# Antibody Fv design against 50S ribosomal protein L7

The target is 50S ribosomal protein L7 from Acholeplasmataceae, possibly a single domain of it.

Target, whose residues carry no prefix: MKRLKDTCSPLNLGLAYRAKKLVHGTENSLTAIKSKQATLVIIAADASANTIKKITDKAQFYQIDYLIGFETKILSKAIGKSNIKVVSLLDEGFKKMFI

Starting Fv, with heavy (H:) and light (L:) chains each numbered sequentially: VH: QVQLVQSGAEVKKPGSSVKVSCKASGGSISPLLIGWVRQAPGQGLEWVGSVIPLADKTNYARKFQGRVTITADKSSNIAYMELTSLRFEDTAVYYCARANKLIMTSSGRYYPLAMGVWGQGTTVTVSS VL: QSALTQPPSASGSPGQSVTISCTGTYNDFKNLGSVSWYQQHAGKVPKLMIFEDSKRPSGVPDRFSGSKSGNTASLTVSGLQAEDEADYYCSSFDKNLLVLVFGGGTKLTVL

All structures and binding outcomes here are predictions from modeled interfaces, not measurements.

## 1. H:P31K, H:L32R and H:M104Q

In CDR-H1, H:P31 rests on I52 and I68, and H:L32 on I68. In CDR-H3, H:M104 lies against Y66 and hydrogen-bonds to it, backbone to backbone. The variant with lysine, arginine and glutamine at these positions is predicted to lose much of the affinity of the parent sequence, meaning the best design so far.

The model cannot place it reliably. Charged and polar groups probably suit these nonpolar contacts poorly, though no single substitution can be blamed.

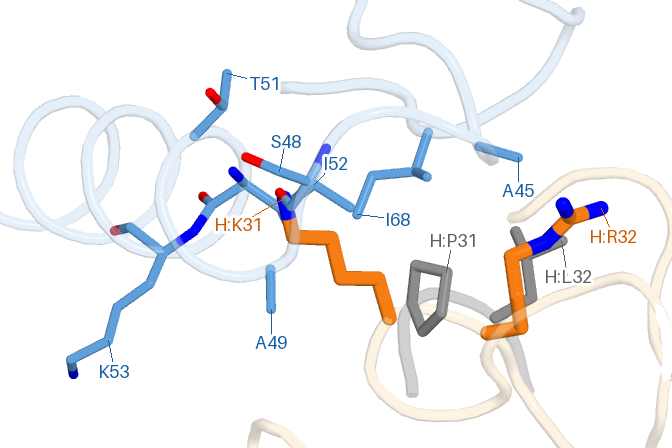
H:P31K and H:L32R near I52 and I68, overlaid on the parent's pose, with old side chains gray, new ones orange and target residues blue. The close-ups each come from a single predicted structure, whose polar contacts are dashed; some don't hold up in repeat predictions, and the text doesn't count them.

## 2. H:L54Y, H:L102F and H:Y111N

H:L54 in CDR-H2 contacts T56. In CDR-H3, H:L102 shares a backbone hydrogen bond with I68, and H:Y111 grazes I99. This variant is modeled as a far worse binder than the parent sequence.

H:Y54 still meets T56, while H:N111 makes no lasting contact. H:F102 keeps the hydrogen bond and leans on I68, which H:P31 now loses. The ring may compete with CDR-H1 for that side chain.

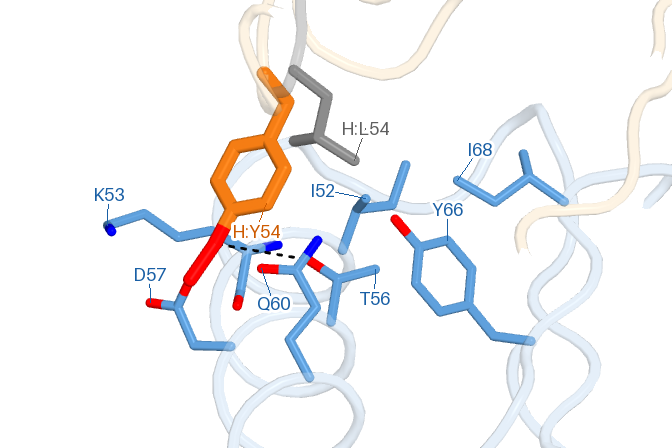
H:L54Y beside I52, T56 and Y66.

## 3. H:L54D and H:N100F

H:L54 rests on T56, and H:N100 in CDR-H3 only brushes G69. The prediction marks this pair as strongly affinity-reducing.

No dependable pose emerges. Aspartate may be costly to bury where leucine sat, or phenylalanine may be too bulky beside G69.

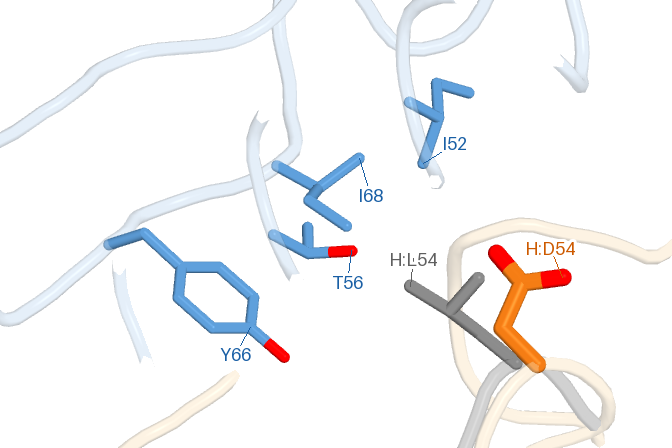
H:L54D near I52 and T56, overlaid on the parent's pose.

## 4. H:I103N and L:P57I

H:I103 in CDR-H3 packs against L67 and I99, whereas L:P57 in CDR-L2 has no stable target contact. Relative to the parent sequence, the variant is predicted to bind far worse.

Its placement is uncertain. A polar amide between nonpolar side chains is the likelier cause, although removing the proline could also disturb CDR-L2.

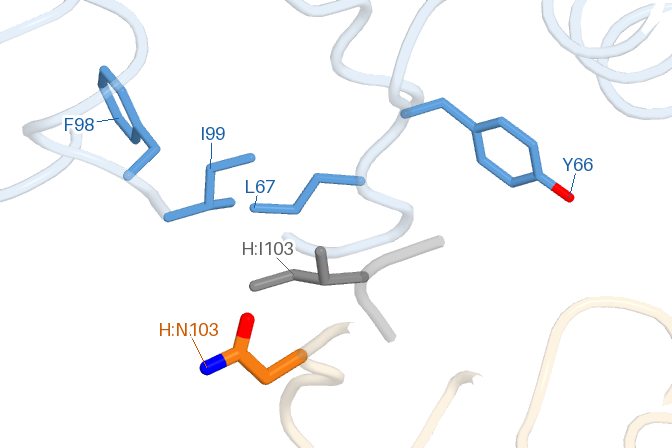
H:I103N near L67 and I99, overlaid on the parent's pose.

## 5. H:N100F and H:M104I

H:N100 lightly touches G69, and H:M104 meets Y66 through both packing and a backbone hydrogen bond. The computed comparison with the parent sequence comes out far worse.

H:I104 preserves both interactions, but H:F100 finds no steady partner. The pose shifts, and neighboring H:K101 trades F70 for L67. Both variants carrying H:N100F have fared badly, which casts suspicion on the ring.

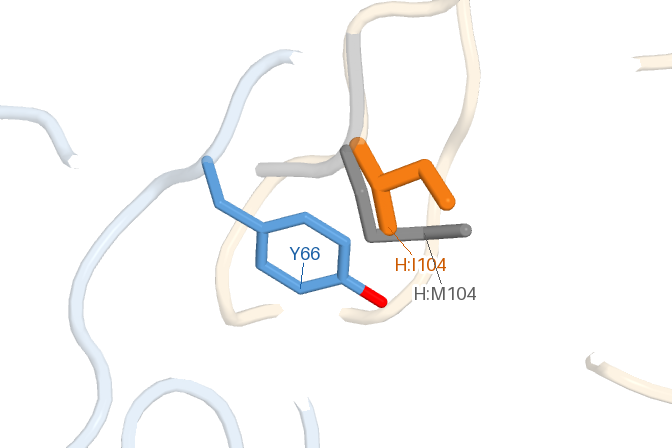
H:M104I beside Y66.

## 6. H:L54I and L:K55E

H:L54 contacts T56, while L:K55 in CDR-L2 skims D6 and S9. The variant is predicted to gain affinity and becomes the parent sequence.

H:I54 now packs against the helix residue I52, and L:E55 holds no steady contact. The branched side chain may fit this nonpolar surface better, but the charge reversal could contribute too.

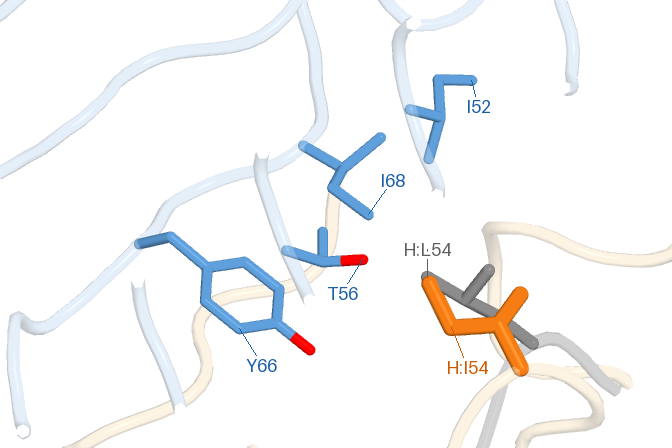
H:L54I among I52, T56, Y66 and I68.

## 7. H:I103W and H:M104F

H:I103 sits against L67 and I99, and H:M104 pairs with Y66. The doubly aromatic variant is expected to be a much worse binder than the parent sequence.

Those contacts survive, and H:W103 also reaches D65, but the pose moves. Two adjacent rings may be more than this stretch of the target's strand accommodates.

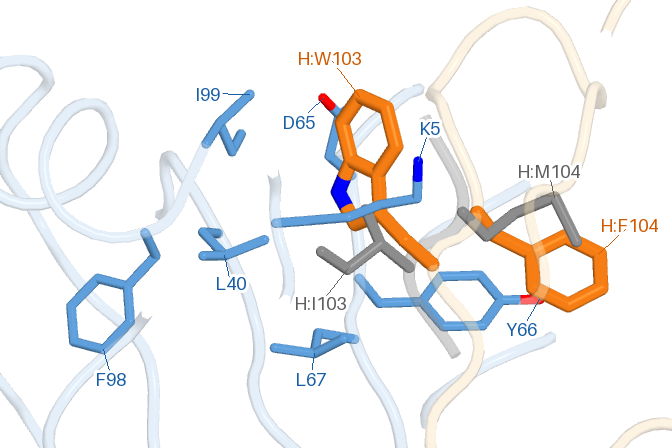
H:I103W and H:M104F along D65, Y66, L67 and I99.

## 8. H:K101R and H:I103P

H:K101 in CDR-H3 lies over G69 and F70, and H:I103 against L67 and I99. Together, the substitutions are predicted to be sharply affinity-reducing.

The model finds no trustworthy pose. Proline restricts the backbone between the residues that hydrogen-bond to I68 and Y66, so it may disrupt this strand-like pairing.

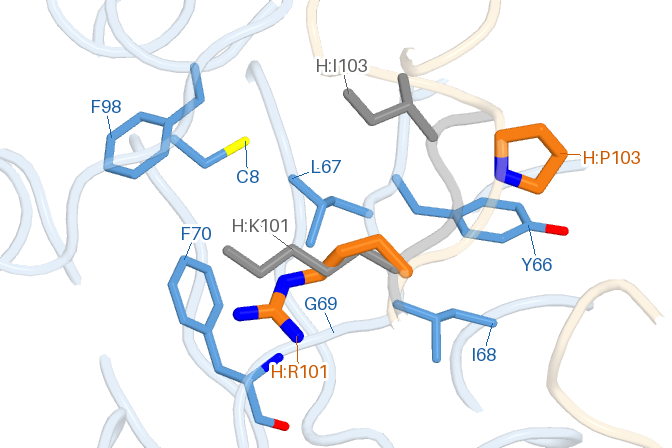
H:K101R and H:I103P near L67, G69 and F70, overlaid on the parent's pose.

## 9. H:M104I, H:T105R and H:L113R

All three lie in CDR-H3. H:M104 pairs with Y66, H:T105 grazes D65, and H:L113 brushes D6 and C8. Relative to the parent sequence, the variant is predicted to bind better, and all three substitutions carry forward.

H:I104 keeps the Y66 interactions. H:R105 forms a salt bridge with D65 and packs on I99, despite the like charge of nearby K95. H:R113 forms a salt bridge with D6 and hydrogen-bonds to the F98 backbone, while H:K101 loses G69. Pairing with the aspartates plausibly helps, though no substitution is isolated. The result also shows that H:M104I can be tolerated.

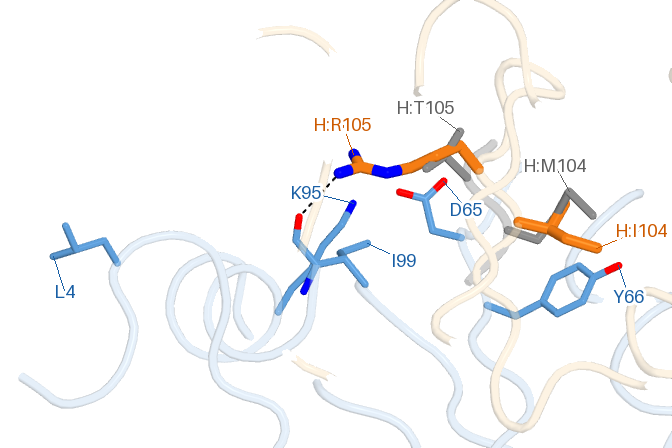
H:T105R and H:M104I near D65, Y66, K95 and I99.

## 10. H:P31R, H:R113F and L:S34N

H:P31 covers I52 and I68, H:R113 engages D6 and the F98 backbone, and L:S34 in CDR-L1 just reaches D6. The computed result falls far below the parent sequence.

The Fv adopts a different pose. H:R31 contacts A45 and hydrogen-bonds to the backbones of D46 and A47, L:N34 bonds to the D6 backbone, and H:F113 has no steady partner. The new polar contacts apparently cannot replace those given up, including the proline's nonpolar packing.

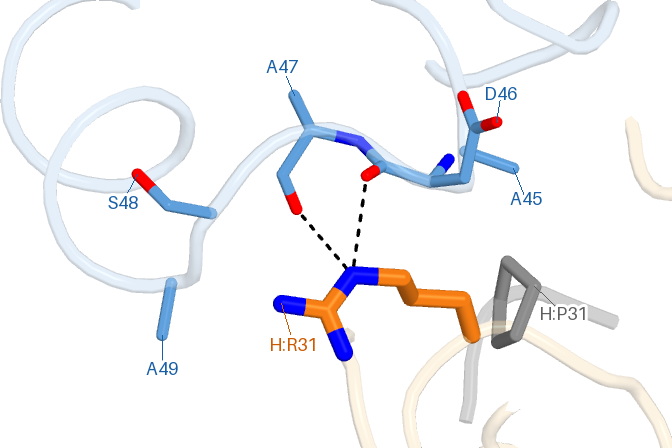
H:P31R near A45, D46 and A47, with the parent overlaid on the new pose.

## 11. H:K101I and H:L102F

H:K101 rests on F70, and H:L102 hydrogen-bonds to the I68 backbone. The variant is predicted to lose affinity.

H:I101 spreads across C8, L67, G69 and F70, and L:E55 picks up P10. H:F102 again packs on I68, while H:P31 and H:L32 both lose it, and the salt bridge from H:R113 to D6 disappears. As in trial 2, the ring may displace CDR-H1.

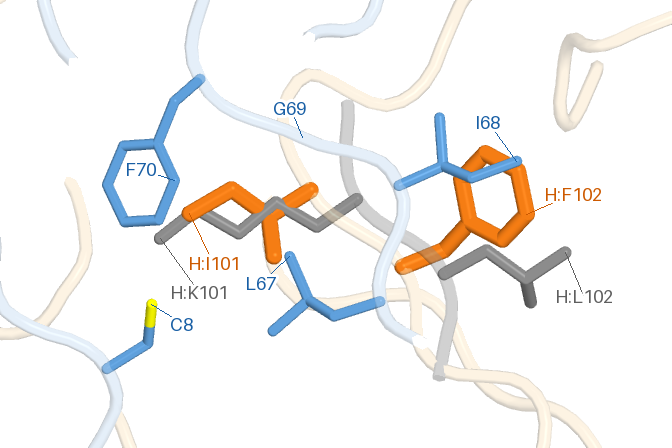
H:K101I and H:L102F near C8, L67, I68 and F70.

## 12. H:L32P and H:I103S

H:L32 touches I68, and H:I103 spans L67 and I99. This variant is modeled as a worse binder than the parent sequence.

H:P32 retains I68, but H:S103 reaches only I99. The pose shifts, separating H:P31 from I52 and I68 and breaking the D6 salt bridge. H:R98 gains a hydrogen bond to the A45 backbone and H:K101 regains G69, which seemingly does not offset the lost nonpolar packing.

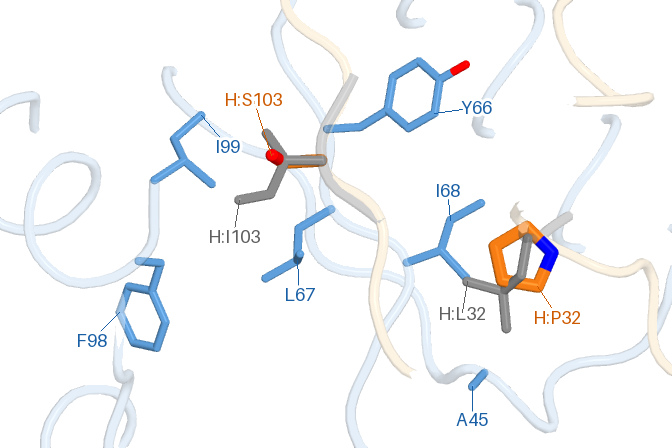
H:I103S and H:L32P near L67, I68 and I99.

## 13. H:I103N and H:R105Y

H:I103 packs on L67 and I99, and H:R105 contacts I99 while pairing with D65. The prediction classes these substitutions as strongly affinity-reducing.

In a shifted pose, H:N103 scarcely meets L67, H:Y105 keeps only I99, and the salt bridges to D65 and D6 are gone. Losing a nonpolar anchor and a charge pair together probably explains the drop.

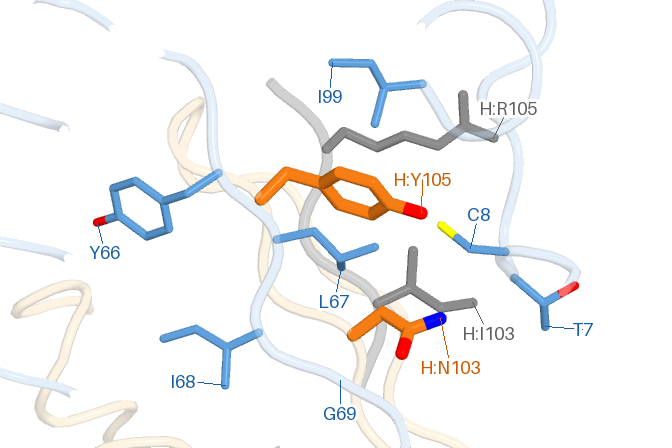
H:R105Y and H:I103N near L67 and I99, with the parent overlaid on the new pose.

## 14. H:A114G and L:D53N

Neither H:A114 in CDR-H3 nor L:D53 in CDR-L2 touches the target consistently. Relative to the parent sequence, the variant is predicted to bind better, and it becomes the new parent.

Neither new residue makes steady contact, and H:R113 loses both its D6 salt bridge and its F98 hydrogen bond. The contacts do not explain the gain, but it suggests that those two interactions are dispensable.

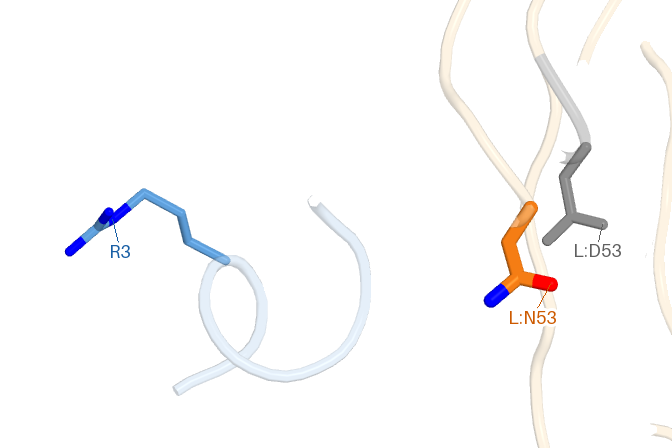
L:D53N with the target's R3.

## 15. H:L32Y and H:R113H

H:L32 rests on I68, and H:R113 now only skims C8 and F98. The computed comparison puts this variant far behind the parent sequence.

H:Y32 still meets I68, and H:H113 has no lasting contact. H:I54 gains T56 while H:K101 loses F70. Tyrosine may crowd the I68 patch, but these modest changes do not clearly account for so large a drop.

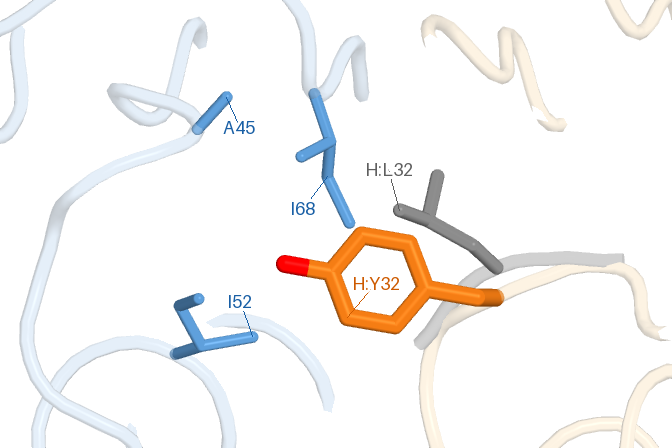
H:L32Y near A45, I52 and I68, with the parent overlaid on the new pose.

## 16. H:L102F, H:R105H and L:S54N

H:L102 bonds to the I68 backbone, H:R105 engages D65 and I99, and L:S54 in CDR-L2 hydrogen-bonds to the D6 backbone. The variant is predicted to lose affinity by a wide margin.

H:F102 once more contacts I68 as H:P31 and H:L32 lose it. H:H105 touches D65 without a salt bridge, and L:N54 merely grazes T7. H:I54 gains I52 and K53, and H:R113 bonds to the I99 backbone, but the losses at I68, D65 and D6 likely outweigh these additions.

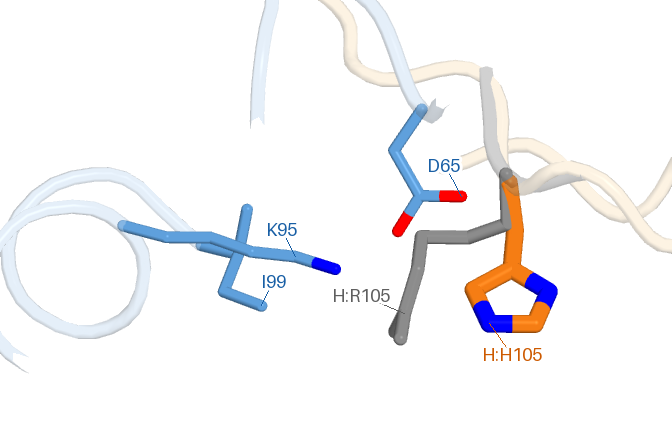
H:R105H near D65, K95 and I99.

## 17. H:N100K and H:K101R

H:N100 brushes I68 and G69, and H:K101 lies against L67 and F70. The variant is expected to be about as good a binder as the parent sequence, which stays in place.

H:K100 additionally grazes E71, and H:R101 extends its packing to C8 and G69. Long, flexible side chains seem acceptable here, which points to the proline as the likelier problem in trial 8.

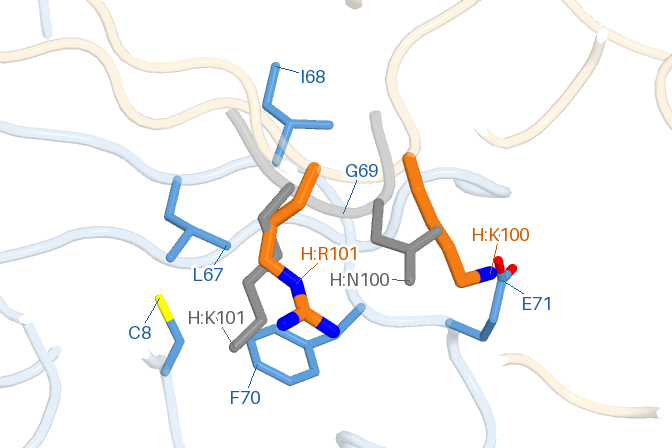
H:K101R and H:N100K near C8, L67, F70 and E71.

## 18. H:L102K and L:E55D

H:L102 holds its backbone hydrogen bond with I68, and L:E55 lightly touches T7, C8 and S9. This pair is predicted to be heavily affinity-reducing.

No reliable pose results. Lysine could make the same backbone bond, so the trouble may be its charge beside the nonpolar I68 patch, though an effect of the shorter aspartate cannot be excluded.

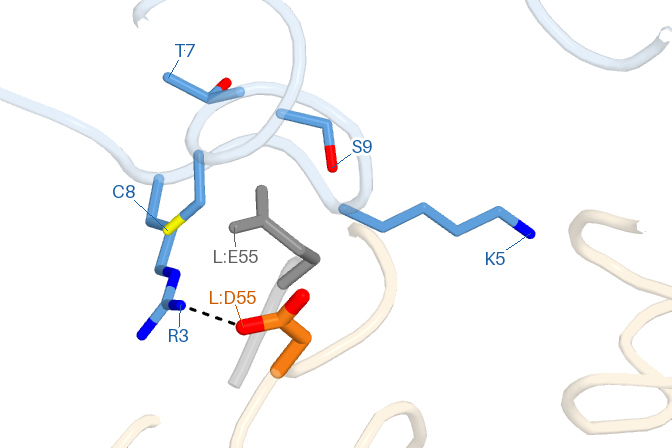
L:E55D near T7, C8 and S9, overlaid on the parent's pose.

## The best design and what the target favors

The best design comes from trial 14 and carries H:L54I, H:M104I, H:T105R, H:L113R, H:A114G, L:D53N and L:K55E. It is predicted to bind far better than the starting Fv, with a confidently modeled interface.

Final sequence: VH: QVQLVQSGAEVKKPGSSVKVSCKASGGSISPLLIGWVRQAPGQGLEWVGSVIPIADKTNYARKFQGRVTITADKSSNIAYMELTSLRFEDTAVYYCARANKLIIRSSGRYYPRGMGVWGQGTTVTVSS VL: QSALTQPPSASGSPGQSVTISCTGTYNDFKNLGSVSWYQQHAGKVPKLMIFENSERPSGVPDRFSGSKSGNTASLTVSGLQAEDEADYYCSSFDKNLLVLVFGGGTKLTVL

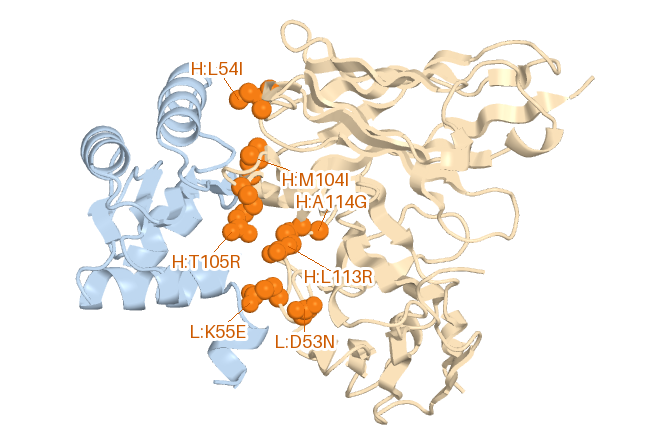
The whole final complex, with the target pale blue, the binder pale orange and side chains that differ from the start as orange spheres.

The predictions favor a CDR-H3 that runs along the target's Y66–I68 strand, with backbone hydrogen bonds from H:102 to I68 and H:104 to Y66. Medium aliphatic side chains suit this stretch: leucine at H:102, isoleucine at H:103 against L67 and I99, and isoleucine or methionine at H:104. Lysine or arginine serves at H:101 over L67 and F70.

On one flank, the models favor compact nonpolar residues, with H:P31 on I52 and I68 and H:L32 on I68. Polar contacts complete the site: H:R105 forms a salt bridge with D65, H:S106 hydrogen-bonds to D65 and packs on Q63, and L:S54 bonds to the D6 backbone. A salt bridge to D6 appears optional.

The predictions disfavor charge at H:31, H:32 or H:102, phenylalanine at H:100 or H:102, and polar, proline or bulky replacements at H:103. Each was tested only alongside other substitutions, so these cautions are inferences. Added contacts tend to bring no predicted benefit when they shift the pose or pull CDR-H1 away from I68.